Biochemist: The target is a peptidase from Nitrobacteraceae.

Target sequence: MTDGSPATTTMSVSGERVVGGRPAGCPSSFCGCGASLRVFGRVVPELNLASNWLRFPRTAPAPGMVAARRGHVFVLEQHLAGDTWMAYDANSGGHATRIHARSLRGYTVVNPRG

Starting minibinder sequence: LEDLVGMTMAEMSDSQADELGDYFLELARENDESIDEAVHNRAIDWGLTSASDERALREQMRARKAA

Structure prediction before any mutation:
């Protein structure tokens, strides 16, 4: 049996929540494309590469900012504790988009509207 | 690691290739990916898009995973 409450997408535990797959218009490697859709509401092809997010100004972590490293990118949704944030995390396993806790360790936080 | 961007796998020293392999394995673990998925998702970010580079990177990751 699965967890028994598949319709409850916002889990009461700190576990992952799958909120979708690859968005329409995104390539098969879609972490950057998914982040663009979350942040800007549209595909921004130049940001399909995670590394291109690093060209934005660095900032302190805050909701709506983006954590990026060469090879992966995710959107900060809500601070949980220390360097751990609830993240909107496209292409985070199984070709899924997840909202789940992630550490900022190894990531640069950028302001995509700066 | 950023100094590896734009190098082919053949150009890398053994220690550089090991470092890249370890980095890709870290990302694969963080994102619950197979080796093939990790390379597919990221080879462009390193400019490693030729068939020989992708094959070499997969082999490097397999070697590092086994070590």
């Amino acid at each position: 049996m699965t967890d028994g409450s598949p319709a409850t997408t916002t889990m009461s535990v700190s576990g992952e929540r799958v909120v979708g797959g690859r968005p329409a218009g995104c390539p098969s490697s879609f972490c950057g494309c998914g982040a663009s859709l979350r942040v800007f509401g549209r595909v921004v092809p130049e940001l399909n590469l995670a590394s291109n997010w690093l060209r934005f100004p660095r900032t302190a972590p805050a909701p709506g900012m983006v954590a990026a490293r060469r090879g992966h990118v995710f959107v900060l949704e809500q601070h949980l504790a220390g360097d751990t944030w609830m993240a909107y995390d496209a292409n985070s396993g199984g070709h899924a988009t997840r909202i789940h806790a992630r550490s900022l360790r190894g990531y640069t936080v950028v302001n995509p509207r700066g | 690691l950023e100094d590896l961007v734009g190098m082919t796998m053949a150009e890398m020293s053994d220690s550089q290739a090991d470092e890249l392999g370890d980095y890709f394995l870290e990302l694969a673990r963080e994102n619950d990916e197979s080796i093939d998925e990790a390379v597919h998702n990221r080879a462009i970010d390193w400019g490693l898009t030729s068939a020989s580079d992708e094959r070499a990177l997969r082999e490097q990751m397999r070697a590092r995973k086994a070590a």

Structural biologist: All the structures and binding effects we discuss are computed predictions, not laboratory measurements.

Biochemist: The first edit is R42->H, in the binder's second helix, where arginine rests against target G71 and hydrogen-bonds to its backbone. What does that do to affinity?

Structural biologist: It sharply reduces predicted affinity. Histidine keeps both contacts, but binder N31 loses a hydrogen bond to target H72, and binder E2 stops packing against target R70. The cost may therefore be indirect.

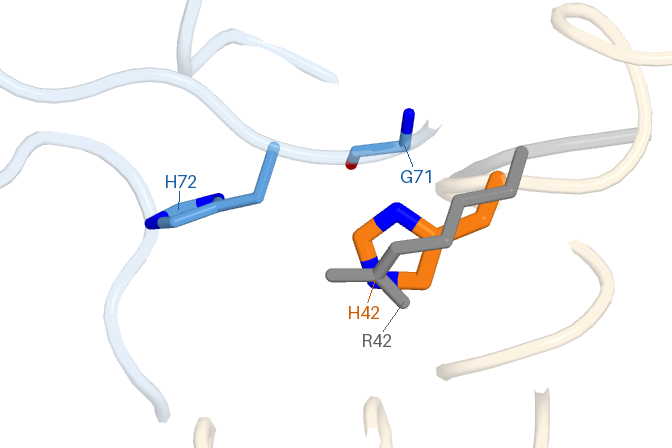
Binder edit R42->H, with the old side chain gray, the new one orange, and target G71 and H72 blue. Only one of the repeated predictions is pictured each time, with dashes for its possible hydrogen bonds; the text counts only contacts that most of the models share.

Biochemist: Binder N31, in the first helix, hydrogen-bonds to target H72 and R102, and through its backbone to G93. What is the expected outcome of N31->L?

Structural biologist: Probably much weaker binding than the starting design, with no reliable pose. Leucine is similar in size, but its side chain cannot hydrogen-bond, which this polar site seems to require.

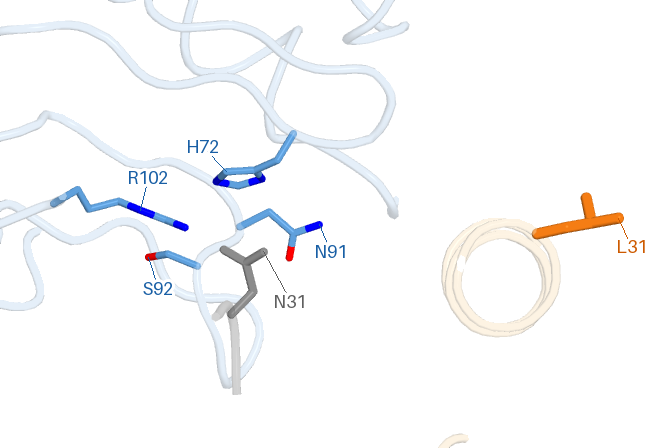
Binder edit N31->L, overlaid on the earlier pose beside target H72, N91, S92 and R102.

Biochemist: Binder W46, in the second helix, lies against target R70. Is binding preserved with W46->F?

Structural biologist: Preserved and improved, in the prediction, so this becomes the best design so far. Phenylalanine still meets R70. Binder R42 gains hydrogen bonds to target H72 and the N91 backbone, and binder D45 to the target's A50 backbone, though some packing is lost elsewhere. The smaller ring may let its neighbors settle closer.

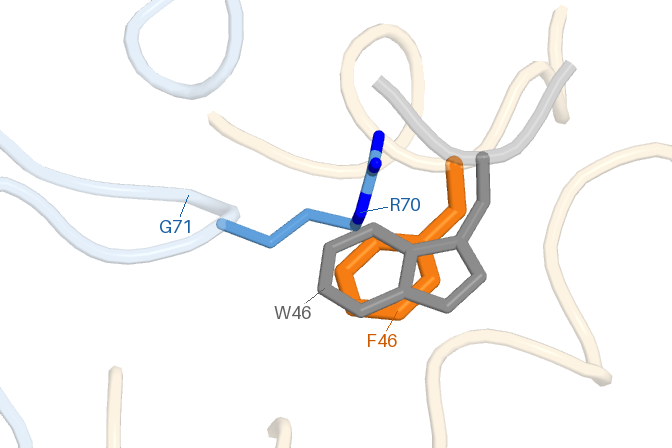
Binder edit W46->F beside target R70 and G71.

Biochemist: With F46 carried forward, binder L27 in the first helix touches target G71. Is L27->S likely to be harmful?

Structural biologist: Yes, likely very harmful. The binder can no longer be placed with confidence. Small, polar serine probably cannot supply leucine's nonpolar cover over the glycine.

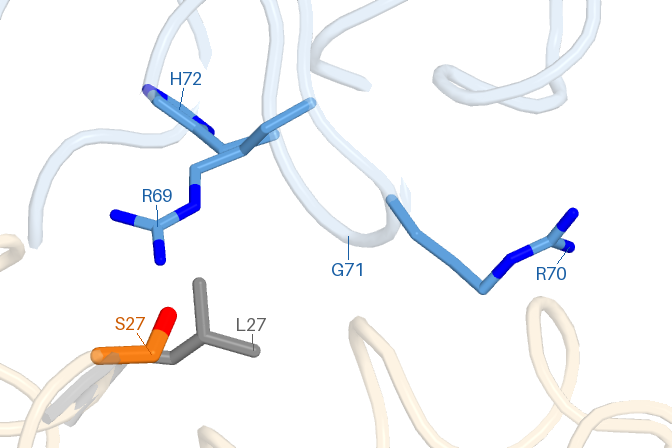
Binder edit L27->S, overlaid on the earlier pose beside target R69, R70, G71 and H72.

Biochemist: E2, in a binder loop, leans on target R70 and forms a salt bridge with it. Is E2->Q an upgrade or a downgrade?

Structural biologist: Neither; it is a predicted sideways move, and E2 stays. Neutral glutamine makes no lasting target contact, suggesting that this salt bridge contributes little.

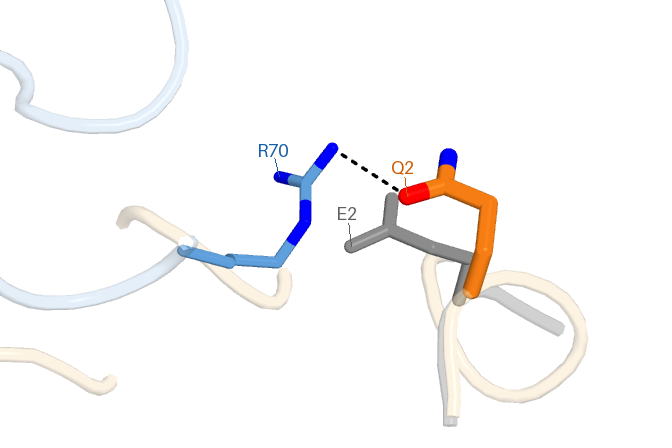
Binder edit E2->Q beside target R70.

Biochemist: Binder N41, in the second helix, hydrogen-bonds to target N91 and, through its backbone, to target S29. What does N41->Q do to affinity?

Structural biologist: It greatly reduces computed affinity. The S29 bond survives, but the N91 bond goes, the pose shifts, and binder N31 loses its packing with target H72 and its bond to G93. The extra methylene probably carries the amide past its partner.

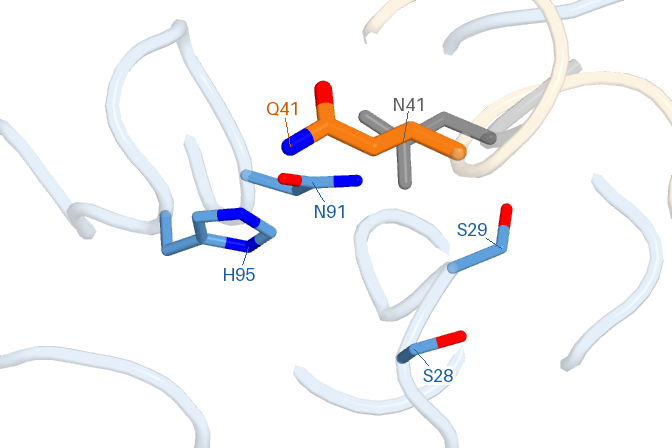
Binder edit N41->Q beside target S28, S29, N91 and H95.

Biochemist: Binder loop residue E33 only grazes target N91 and G93. What should we expect from E33->Y?

Structural biologist: Probably much diminished binding. Tyrosine hydrogen-bonds to N91, including its backbone, and lies against G93, so the contacts don't explain the loss.

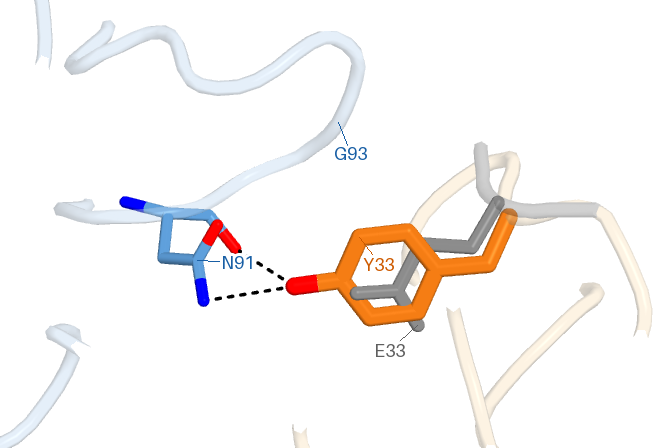
Binder edit E33->Y beside target N91 and G93.

Biochemist: Back at binder F46, which rests on target R70, does binding hold up with F46->Y?

Structural biologist: No, it is predicted to fall steeply, although tyrosine still meets R70. The contacts show no cause; perhaps the added hydroxyl sheds water without finding a partner.

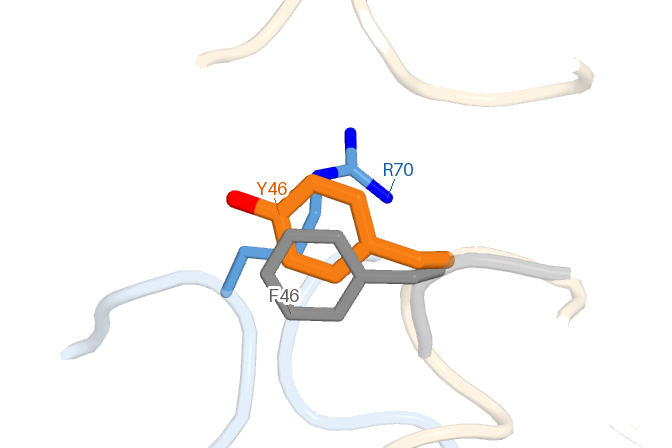
Binder edit F46->Y beside target R70.

Biochemist: Binder D45, in the second helix, hydrogen-bonds to the target backbone at A50, S51 and G71 and to the S51 side chain, and forms a salt bridge with R70. Is D45->T likely to hurt?

Structural biologist: Yes, a large loss is expected. Threonine still touches target R70 and G71, and its backbone still bonds to R70, but the other hydrogen bonds and the salt bridge vanish. A lone hydroxyl apparently cannot replace the carboxylate.

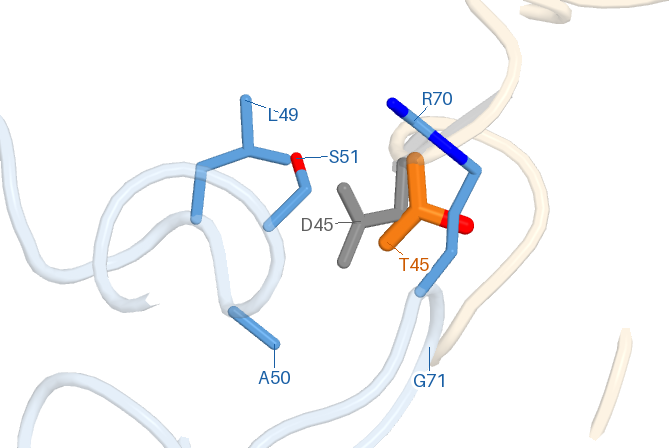
Binder edit D45->T beside target L49, A50, S51, R70 and G71.

Biochemist: Binder E37, also in the second helix, just brushes target G94. Is E37->D a step up or down?

Structural biologist: A large step up in predicted binding, so D37 joins F46 in the best design so far. Aspartate sits against target H95 and hydrogen-bonds to it, while binder D32 gains a salt bridge with target R98. The charge is unchanged, so the shorter reach probably positions the carboxylate better.

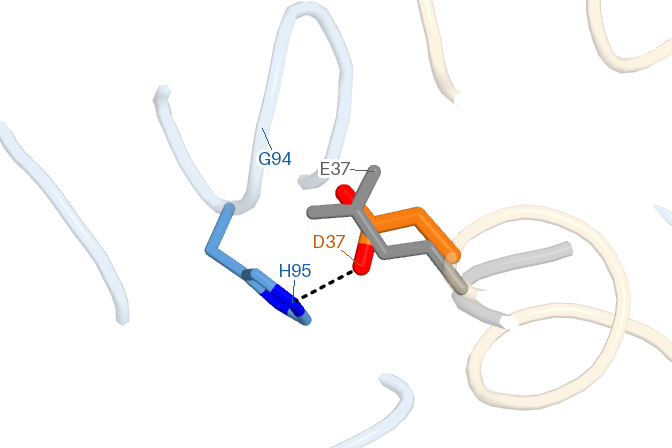
Binder edit E37->D beside target G94 and H95.

Biochemist: In that design, binder D45 still bonds to target S51, R70 and G71. How does D45->Y affect affinity?

Structural biologist: Modelled affinity drops severely, and no dependable pose emerges. Like threonine, tyrosine lacks the charge this site seems to need, and its ring may also crowd the target.

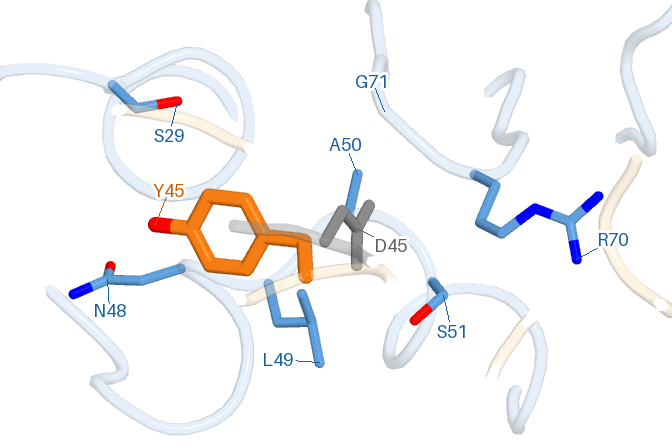
Binder edit D45->Y beside target residues including A50, S51, R70 and G71.

Biochemist: What outcome is expected from L27->W, where the binder's leucine meets target G71?

Structural biologist: Probably far poorer binding. The binder's placement becomes uncertain. Tryptophan is hydrophobic but may be too bulky to fit so near the target backbone.

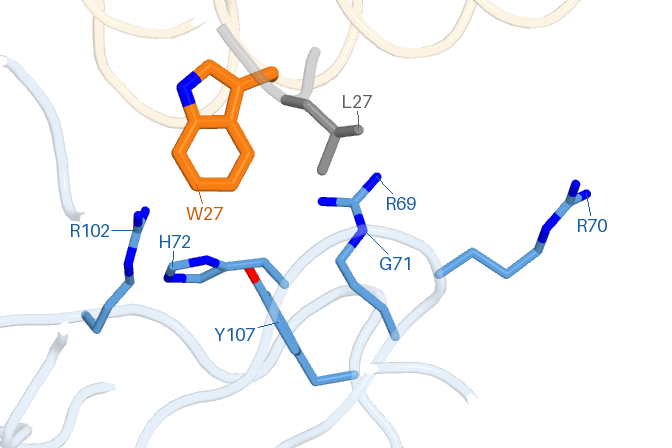
Binder edit L27->W beside target R69, R70, G71, H72, R102 and Y107.

Biochemist: Binder D18, in the first helix, has no consistent contact with the target. Is binding preserved with D18->N?

Structural biologist: Preserved and predicted to improve, so N18 enters the best design so far. It makes no consistent contact either. Elsewhere, binder D37 now packs against target G94 and binder N41 bonds to that glycine's backbone, while binder N31 loses touch with target S92. Removing a charge may act indirectly, but the mechanism is unclear.

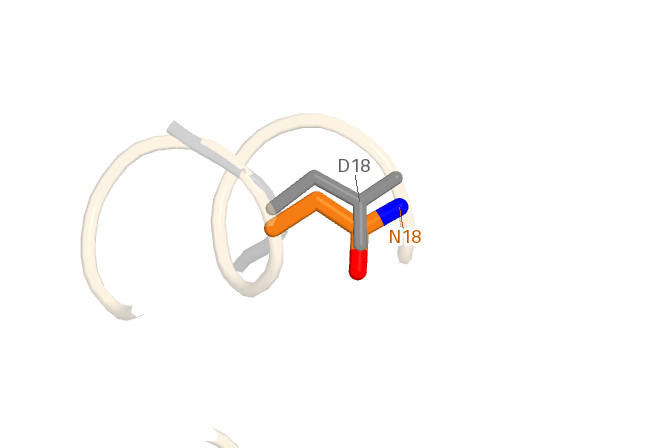
Binder edit D18->N, with no target residue near enough to draw.

Biochemist: Binder L27 still sits against target G71. Is L27->Y likely to do harm?

Structural biologist: Yes, probably a great deal. There is no trustworthy pose. Together with serine and tryptophan, this suggests that the position needs both moderate size and nonpolar character.

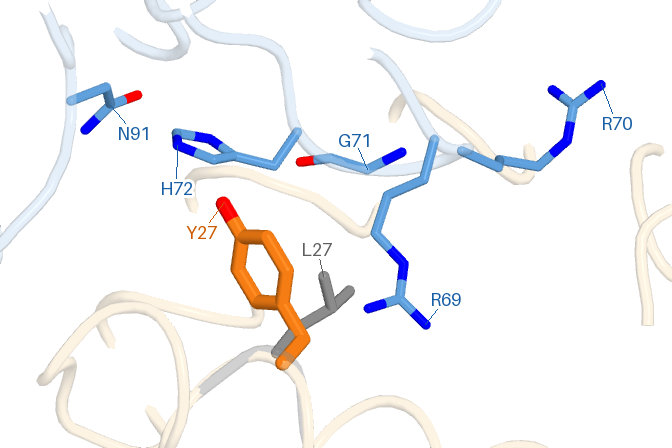
Binder edit L27->Y, overlaid on the earlier pose beside target R69, R70, G71, H72 and N91.

Biochemist: F46->L replaces the binder ring lying against target R70. Upgrade or downgrade?

Structural biologist: A major predicted downgrade, without a convincing pose. Arginine's flat, charged group can interact favorably with an aromatic face, which may be what is missing with leucine.

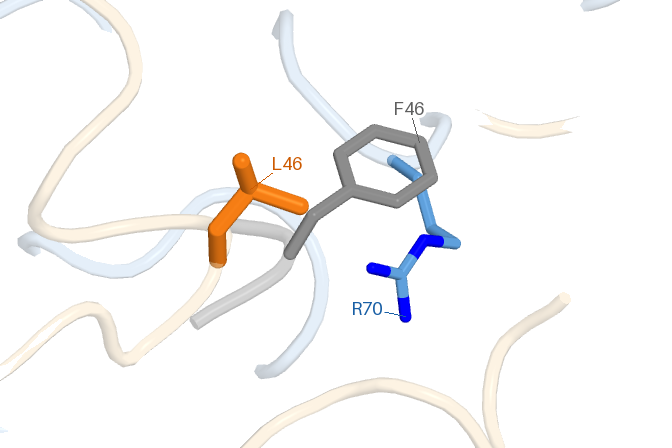
Binder edit F46->L beside target R70.

Biochemist: Binder H40, in the second helix, makes only glancing contact with target S28, S29 and H95. What does H40->R do to affinity?

Structural biologist: It leaves predicted affinity about the same, so H40 stays. Arginine hydrogen-bonds to H95, but ordering such a flexible side chain may offset the gain.

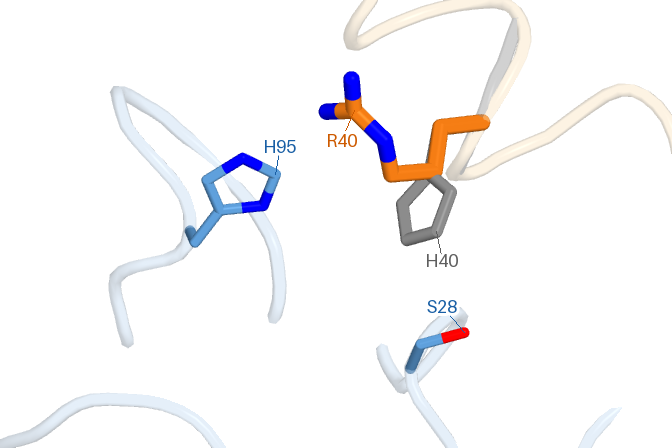
Binder edit H40->R beside target S28 and H95.

Biochemist: Binder I44, a turn further along, nestles against target L49. What is expected from I44->Y?

Structural biologist: Probably diminished binding. Tyrosine keeps L49, reaches target S29 and bonds to the target's N48 backbone, and its neighbors gain contacts too. However, binder L27, D32 and D37 lose packing against target G71, R98 and G94, respectively. The larger ring may gain locally at the expense of the wider fit.

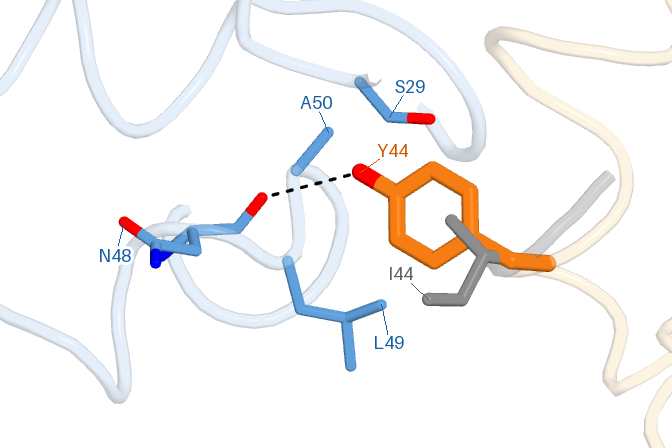
Binder edit I44->Y beside target S29, N48, L49 and A50.

Biochemist: Binder E54, in the third helix, has no persistent target contact. Is binding preserved with E54->K?

Structural biologist: Yes, essentially preserved in the prediction, and E54 stays. Lysine finds no steady partner on the target either, which probably explains why reversing the charge matters little.

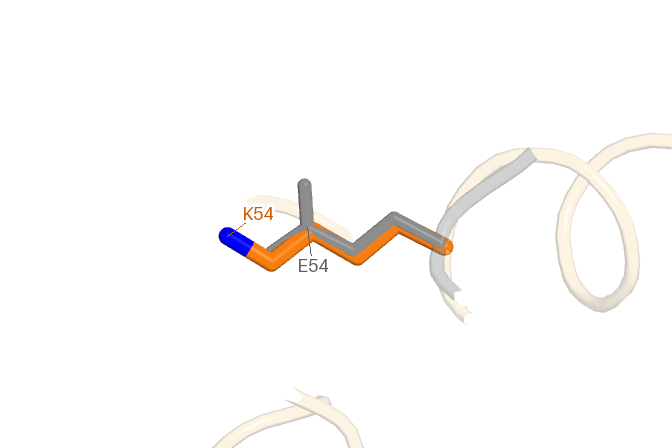
Binder edit E54->K, with no target residue near enough to draw.

Biochemist: Which design is best overall?

Structural biologist: The one combining W46->F, E37->D and D18->N, which is predicted to bind far better than the start.

Final sequence: LEDLVGMTMAEMSDSQANELGDYFLELARENDESIDDAVHNRAIDFGLTSASDERALREQMRARKAA

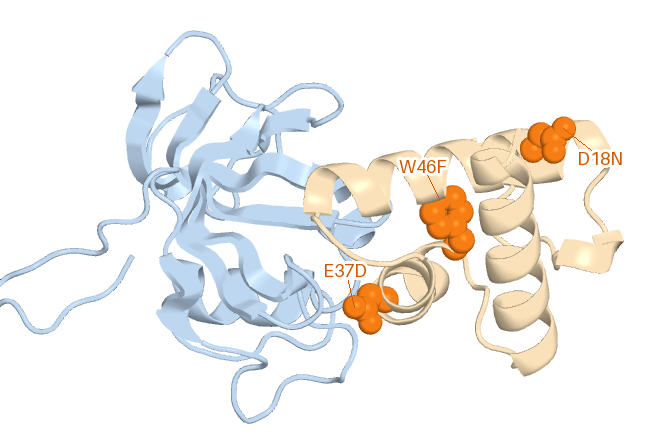
The whole final complex, with the target pale blue, the binder pale orange, and side chains that differ from the start as orange spheres.

Biochemist: So what does this target want from a binder?

Structural biologist: The predictions favor precisely placed polar groups on the binder: aspartate at 45 for target S51, R70 and G71; asparagine at 31 for target H72 and R102; asparagine at 41 for target N91; arginine at 42 for target G71 and H72; and aspartate at 37 for target H95. For packing, they favor leucine at 27 over target G71, isoleucine at 44 against target L49, and phenylalanine at 46 against target R70.

Away from the interface, they prefer asparagine to aspartate at binder position 18, while positions 2, 40 and 54 tolerate the edits tried. Binder Y23 and E30 also engage the target around R69, but no edit tests their importance.

The predictions argue against removing the binder's carboxylate at 45 or amide at 31, lengthening 37 or 41, and putting histidine at 42. They also disfavor serine or large rings at 27, tyrosine at 33, 44 or 46, and leucine at 46. On this target, side-chain reach and fit appear to matter more than added contacts.